The starting design was a 76-residue minibinder set against an Immunity protein 40 domain-containing protein from Burkholderiales. Every structure and outcome described here was predicted by computation, and none was measured in an experiment.

Target sequence: MSISKVLELYARSGRSLIDNGLNEAALPIAVAETALELFAQQRWRVLGGDVYHLTEDGRFESTYEDWFYEGDDVDASITVARDFIRSLNGRTGYVVFVVAEK

Starting design: MKPVAEMSEDEIRELIDSVLREMGVPDEEFEEAVEILFDFLMRVKMQELMLRDPEKYKDERPYYFSGPFFYRYFLN

The predicted pose of the binder on its target:
């Protein structure tokens, strides 16, 4: 499996936070588990992430909900991230993933 | 394919262009899609480079490590 599937997901569903002054891309919570499956296929560790909501005027605002994983195991990092995403219970919102290729 | 951390910005842009052209992204959406993918891939690249050699890349830090997670992970 190649990195192109990750990029296709971000191209289709992602949002840039550059207008907030952040060089980050966010994904809707609704597709976050799909992203985790793709990160696992790449053997990327998910170090954590941040949750944002999109205000009515089109700006992203942090909800200050976040998680992190300090270990070195890819599958454990995916499990921790998945549990966090599921705790958000399908609400509208966006996630910025922080990942590591090793 | 080599790790993203080892790709130049030009190589990253070439990868992005290749993926978006294969997807058939319409011209009117292409620039926004490039911005999204570039932000994502540069974050992946610069995070690894910063961890390996923080002093060399410290001027890049504000552009790639701003947000709540960054302050918890790197500053606490």
């Amino acid at each position: 499996m190649s990195i192109s599937k990750v990029l296709e997901l971000y191209a289709r569903s992602g949002r840039s936070l550059i207008d907030n002054g952040l060089n980050e891309a966010a994904l809707p919570i609704a597709v976050a588990e799909t992203a985790l499956e793709l990160f696992a296929q790449q053997r990327w560790r998910v170090l954590g992430g941040d949750v944002y909501h999109l205000t009515e005027d089109g700006r992203f605002e942090s909800t200050y909900e976040d998680w992190f994983y300090e270990g070195d195991d890819v599958d454990a990092s995916i499990t921790v991230a998945r549990d966090f995403i599921r705790s958000l219970n399908g609400r509208t919102g966006y996630v910025v993933f922080v990942v590591a290729e090793k | 394919m080599k790790p993203v951390a080892e790709m130049s910005e030009d190589e990253i842009r070439e990868l992005i262009d290749s993926v978006l052209r294969e997807m058939g992204v319409p011209d009117e959406e292409f620039e926004e899609a490039v911005e999204i993918l570039f932000d994502f891939l540069m974050r992946v690249k610069m995070q690894e480079l910063m961890l390996r050699d923080p002093e060399k890349y410290k001027d890049e830090r504000p552009y790639y490590f701003s947000g709540p997670f960054f302050y918890r992970y790197f500053l606490n």

Binder helices 1 and 2 lay against the target's first helix, with L15, V19, L37, F40 and L41 gathered around target L7. Further along helix 2, D39 hydrogen-bonded to target S16 and R43 formed a salt bridge with target E24. The backbone of binder V4 and A5 held target E101, while F69, in binder helix 4, rested among target L47, G48, F68 and V98. This was the first working design, the one to which new mutations were added and against which they were judged.

The first design combined E35->I, L37->K, F40->M and P68->L. E35 had touched target I18, L37 target L7, Y10 and A11, F40 target V6, L7, Y10 and W44, and P68 target D50. It ranked far worse, and the binder could not be placed reliably. A charged lysine in the nonpolar patch around target L7 was a plausible cause, though the four mutations could not be separated.

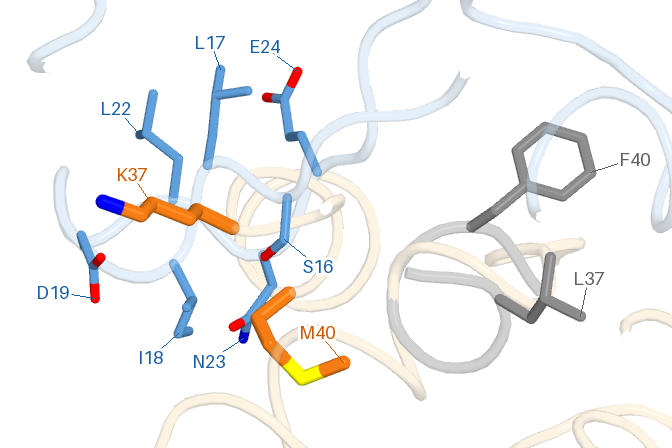
F40->M and L37->K laid onto the earlier pose near target S16, I18, N23 and E24, with old side chains gray, new ones orange and target residues blue. In every panel, a dashed line is a polar contact in that particular model; some don't hold up in repeat predictions, and the text doesn't count them.

Next came Y63->K and S66->L in a binder loop. Y63 had bonded to target N23 through its backbone, and S66 had grazed target L22 and E24. The ranking stayed about the same. K63 kept the hydrogen bond, as a main-chain contact often allows, and L66 only brushed target G21 and L22. Like every design that merely tied, this one was set aside.

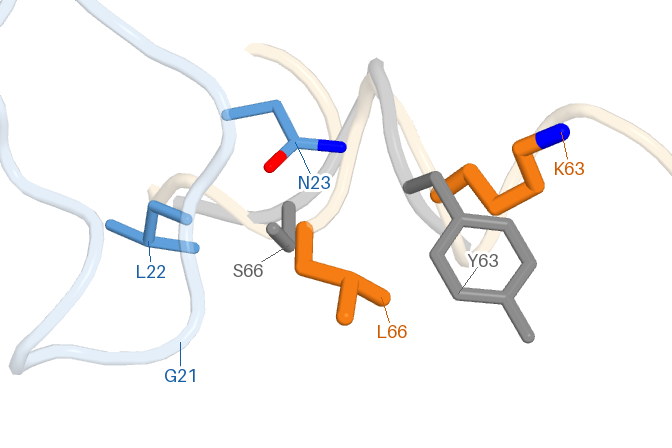
S66->L and Y63->K beside target G21, L22 and N23.

P3->K and L41->Y changed a proline that had skimmed target E101 and a helix 2 leucine that had leaned on target L7. The modelled interaction got much weaker. K3 reached target E101 and the K102 backbone, and Y41 touched target I3 and L7, but contacts with target I18, S16 and D50 disappeared. The bulky tyrosine may have shifted the binder, although the lysine could also have contributed.

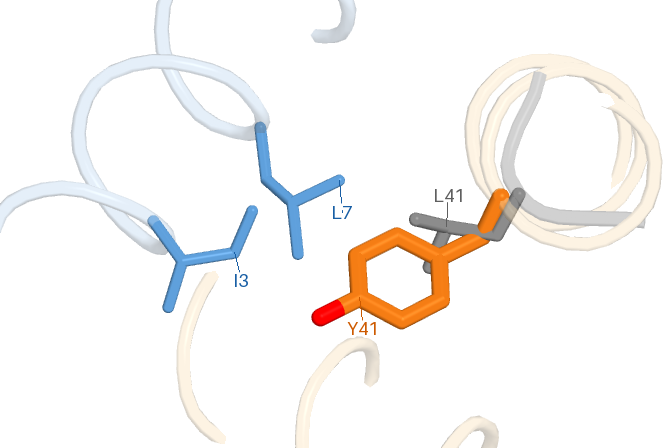
L41->Y with target I3 and L7.

L37->R and D39->E both fell in helix 2, where L37 had covered target L7, Y10 and A11, and D39 had engaged target S16 and N23. This design ranked far worse. No dependable pose emerged, but the change at 39 conserved the charge, so suspicion again fell on a long, positive side chain in the nonpolar site at 37.

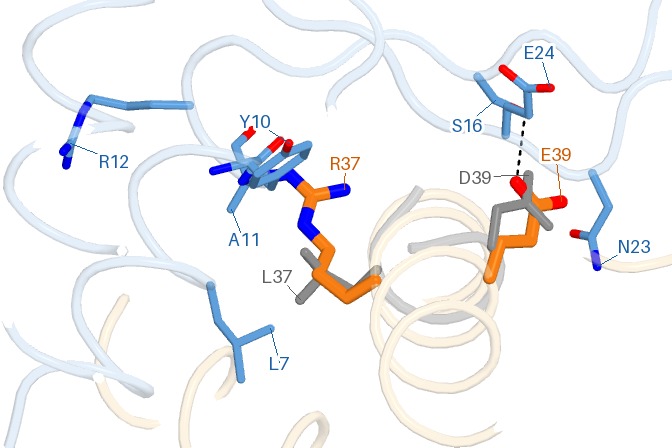
L37->R and D39->E near target L7, Y10, A11, S16 and N23.

Another design paired R52->F with P68->R. R52 had sat near the like charge of target K102, and P68, in helix 4, against target D50. The modelled interaction was essentially unchanged. F52 found no lasting partner, while R68 formed a salt bridge with target D66. Binder R72 lost its own bridge to that aspartate and F69 its backbone bond to target D50, so gains and losses may have cancelled.

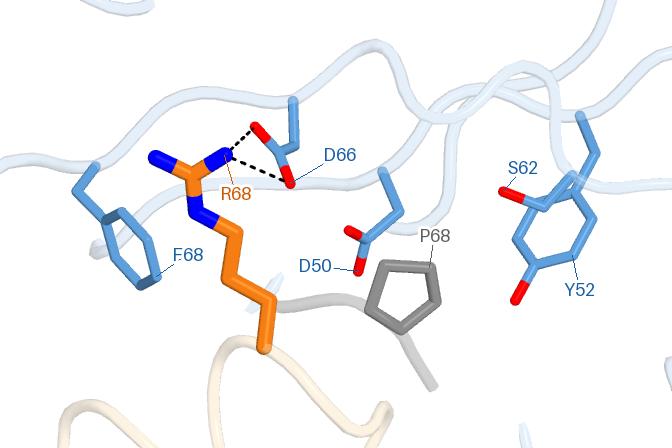
P68->R among target D50, Y52, D66 and F68.

M23->G, D39->P, R43->Q and R52->V were made together. M23 had touched target E8 and A11, D39 target S16 and N23, and R43 target E24, while R52 lay near target K102. The design ranked level with the working design. G23 and V52 made no stable contact, P39 lay against target N23 and E24, and Q43 hardly reached them. Apparently neither the methionine nor the salt bridge was essential.

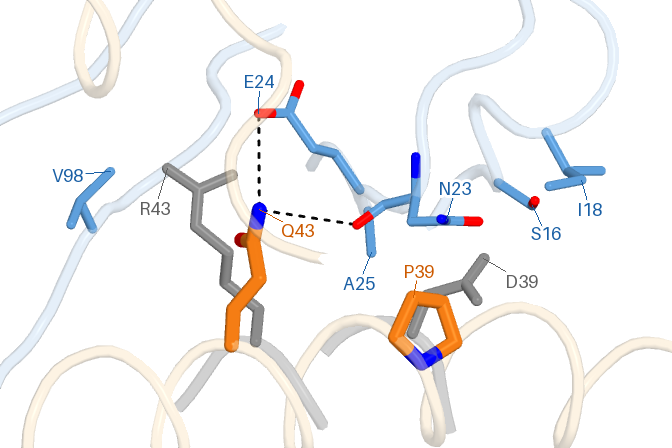
D39->P and R43->Q near target S16, N23 and E24.

The following design carried L15->P, V19->H, Y63->H and F69->H. In helix 1, L15 had touched target L7 and V19 target S4 and L7; Y63 had bonded to target N23, and F69 had filled the site by target L47 and V98. It ranked much worse. P15 lost contact, although H19 hydrogen-bonded to target S4, H63 to target N23, and H69 to target D50 and W67. Those bonds probably could not repay the lost nonpolar packing, and proline may also have disturbed helix 1.

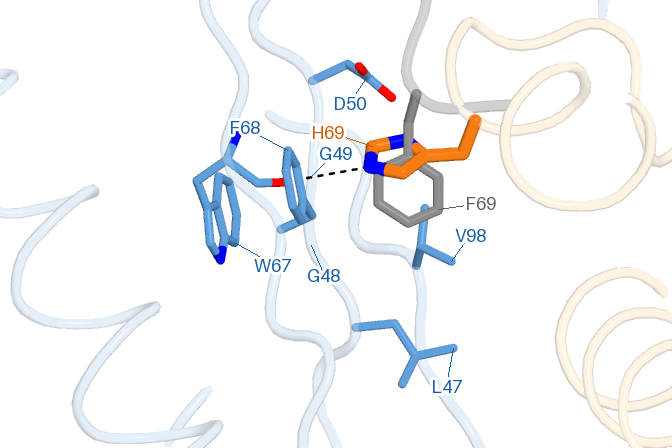
F69->H among target L47, G49, D50, W67 and V98.

At the binder's N-terminus, M1->I and P3->H replaced residues that had touched target I3 and, faintly, target E101. Little changed in the ranking. I1 grazed target M1 and H3 rested against target E101, suggesting that these loop positions had some freedom.

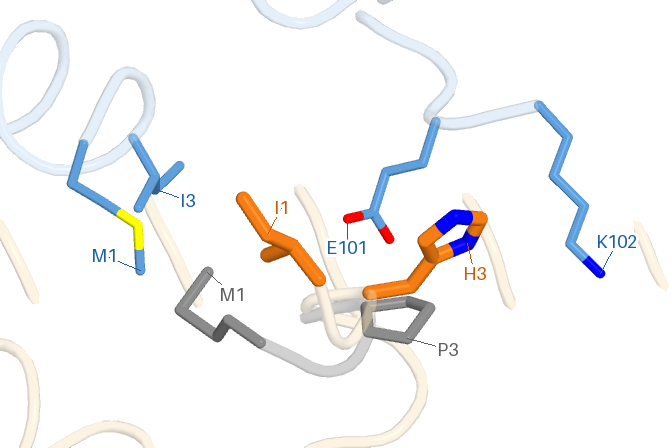
M1->I and P3->H with target M1, I3, E101 and K102.

V4->D was then combined with F69->H. V4 had lain against target E101, and F69 against target L47, G48, F68 and V98. The result was a far weaker modelled interaction. D4 put a negative charge beside target E101 and lost the backbone bond to it. H69 again bonded to target D50 and W67 while giving up target L47 and F68. Both repulsion and the loss of phenylalanine packing were credible causes, and neither was tested alone.

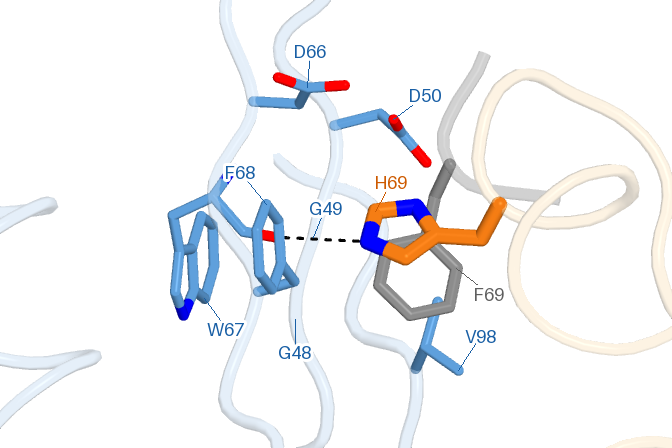
F69->H beside target G48, G49, D50, W67 and V98.

In helix 2, V34->T and R43->Q altered a valine with no regular target contact and the arginine bridged to target E24. The ranking held steady. T34 remained off the interface and Q43 still lay against target E24, another sign that the charge at 43 was dispensable.

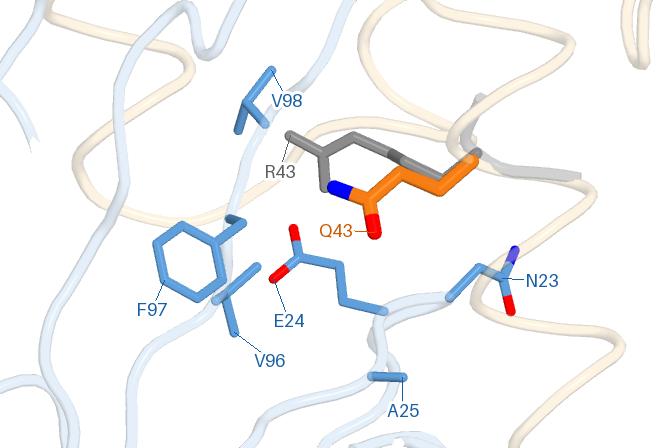
R43->Q near target N23, E24 and V98.

Q47->A and F65->N followed. Q47, in helix 2, had hydrogen-bonded to the backbone of target V99, whereas F65, in the loop, had no persistent partner. This design ranked better and became the working design. A47 only skimmed target V99, but N65 made a backbone-to-backbone hydrogen bond with target N23. Binder R43 also bonded to that residue's backbone, and F69 added target G49. Asparagine may have let the binder loop settle against the target loop, though the alanine's share was unknown.

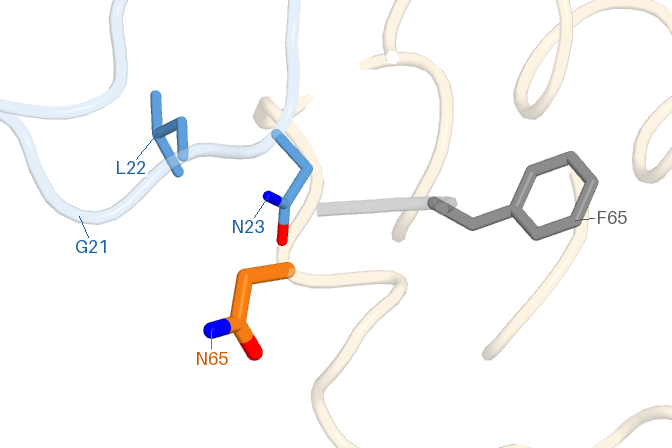
F65->N by target G21, L22 and N23, with the old binder laid onto the new pose.

On that background, P3->Y and L41->V replaced the proline near target E101 and the leucine on target L7. The modelled interaction was about as strong as before. Y3 lay along target E101 and K102, and V41 scarcely reached target L7. Set beside the earlier tyrosine at 41, this suggested that the position accepted a smaller side chain more readily than a larger one.

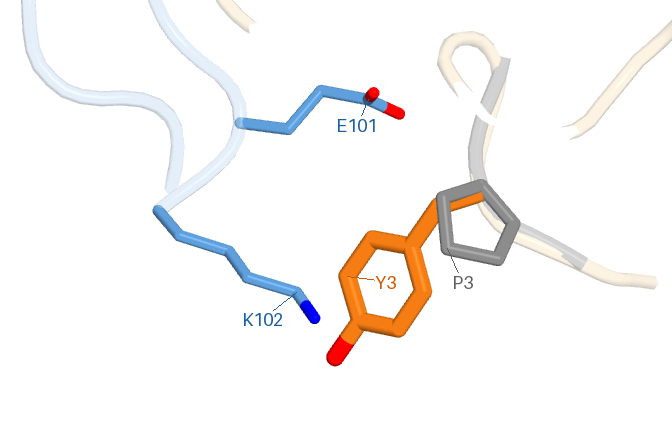
P3->Y with target E101 and K102.

Then came A33->L, R43->Q, E48->T and Y73->K. A33 had made no stable contact, R43 had engaged target N23 and E24, E48 had bonded to the backbone of target E101, and Y73 had brushed target L47 and Y69. The modelled interaction got stronger, and all four mutations joined the working design. L33 reached target A11, Q43 hydrogen-bonded to target E24, T48 kept the bond to target E101 while nestling against it, and K73 grazed target E70. Leucine may have extended the nonpolar patch, and threonine removed a negative charge near a target glutamate. R43->Q had twice appeared in ties, which pointed toward the other mutations without singling one out.

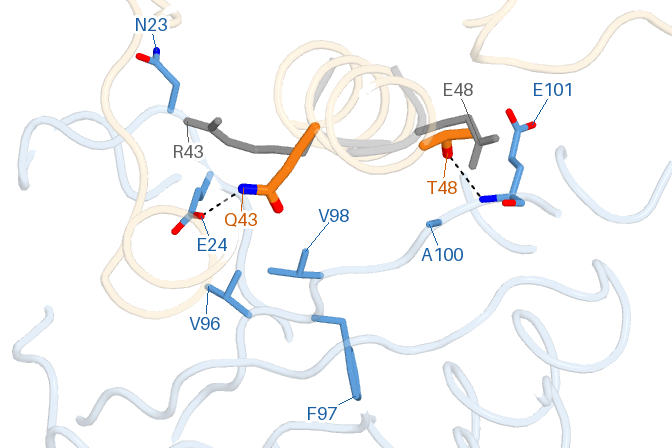
R43->Q and E48->T near target N23, E24, A100 and E101.

P62->K and S66->F changed the binder loop, where P62 had no regular partner and S66 lightly touched target L22 and E24. The design ranked about the same. K62 stayed free, and F66 met target N23 and E24, but binder N65 lost contact with target L22 and F70 with target V98. The ring seemed to trade one set of contacts for another.

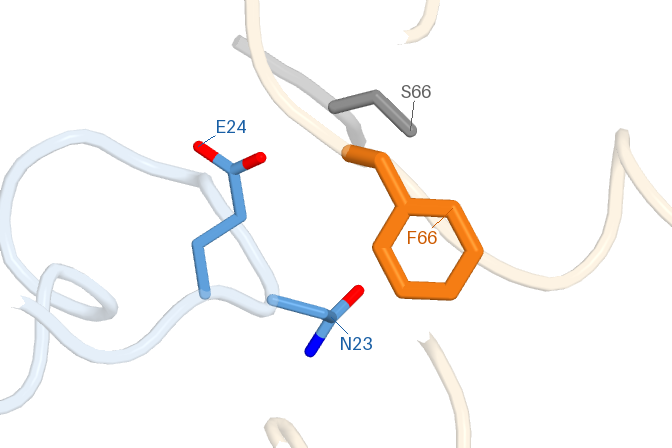
S66->F beside target N23 and E24.

S66->F was also tried with L51->E, replacing the same lightly engaged serine and a helix 2 leucine that had rested on target L47. Again the ranking hardly moved. E51 formed a salt bridge with target R45 and F66 touched target N23, while binder R52 lost its bond to the target K102 backbone. A salt bridge must compete with water, and this one may only have made up for what was lost.

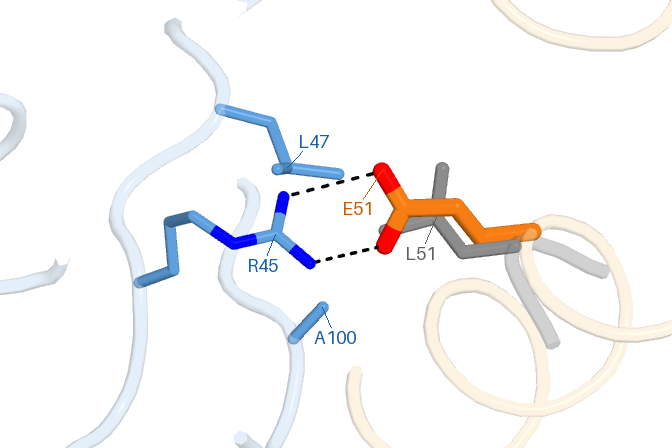
L51->E with target R45, L47 and A100.

A further design held L37->V, F40->I, G67->E and F70->R. L37 had covered target L7, Y10 and A11, and F40 target V6, Y10, F39, W44 and V99. The G67 backbone had bonded to target E24, and F70 had touched target V98. The modelled interaction showed no clear change. V37 kept the leucine's partners, consistent with a need for nonpolar character there. I40 retained only target Y10, E67 lost contact and R70 brushed target D50; the contacts did not explain why these losses cost so little.

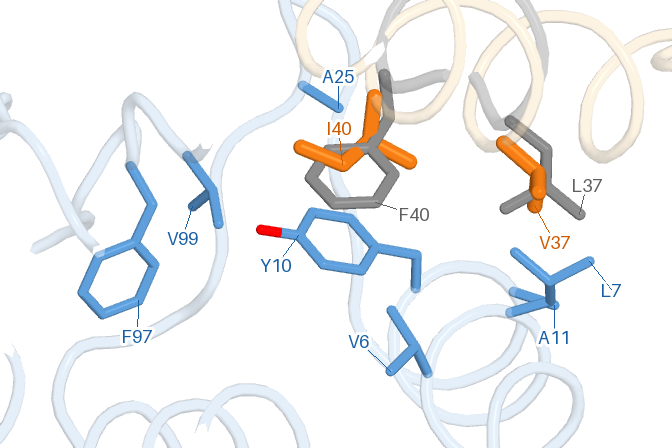
F40->I and L37->V among target V6, L7, Y10, A11 and V99.

L15->F and D39->Y put rings where L15 had touched target L7 and D39 target N23 and E24. The design tied with the working design. F15 spread across target I3, S4 and L7, and Y39 added target I18 and a hydrogen bond to target N23. Both sites apparently had room, but wider contact brought no predicted gain.

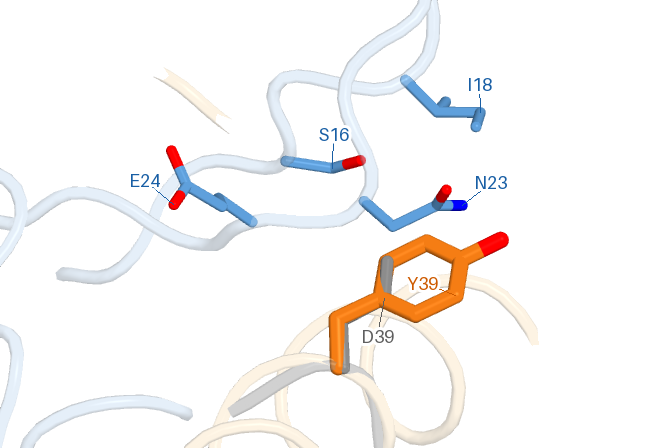
D39->Y near target S16, I18, N23 and E24.

The best design overall therefore carried A33->L, R43->Q, Q47->A, E48->T, F65->N and Y73->K. It ranked better than the start, and its interface was predicted with confidence.

Final design: MKPVAEMSEDEIRELIDSVLREMGVPDEEFEELVEILFDFLMQVKMATLMLRDPEKYKDERPYYNSGPFFYRKFLN

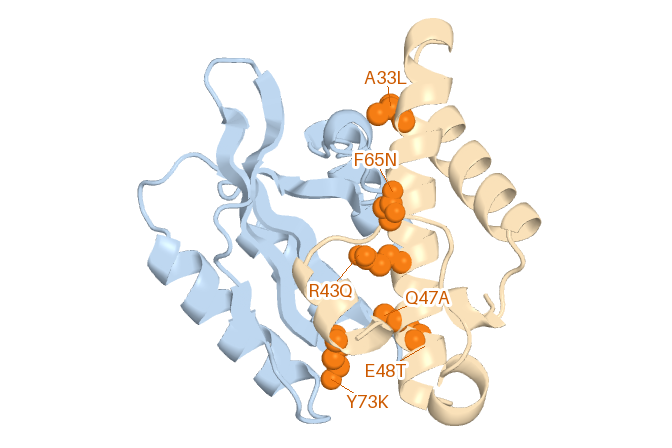
The whole final complex, with the target pale blue, the binder pale orange and side chains that differ from the start as orange spheres.

The predictions favored a binder that covered target L7, Y10 and A11 with nonpolar side chains, supplied by positions 15, 19, 33, 37, 40 and 41, and that kept phenylalanine at 69 against target L47, G48, F68 and V98. They also favored neutral hydrogen-bonding groups along the target's edges: N65 at target N23, Q43 at target E24, and T48 with the backbone of V4 and A5 at target E101. The gains came in groups, so no single mutation earned the credit. Smaller nonpolar residues were tolerated at 37, 40 and 41, while added rings at 3, 15, 39 or 66 and new salt bridges from 51 or 68 brought no clear benefit. The changes to avoid, each inferred from designs with several mutations, were a positive charge at 37, tyrosine at 41, histidine at 69, proline in helix 1 and an acidic residue at 4, beside target E101.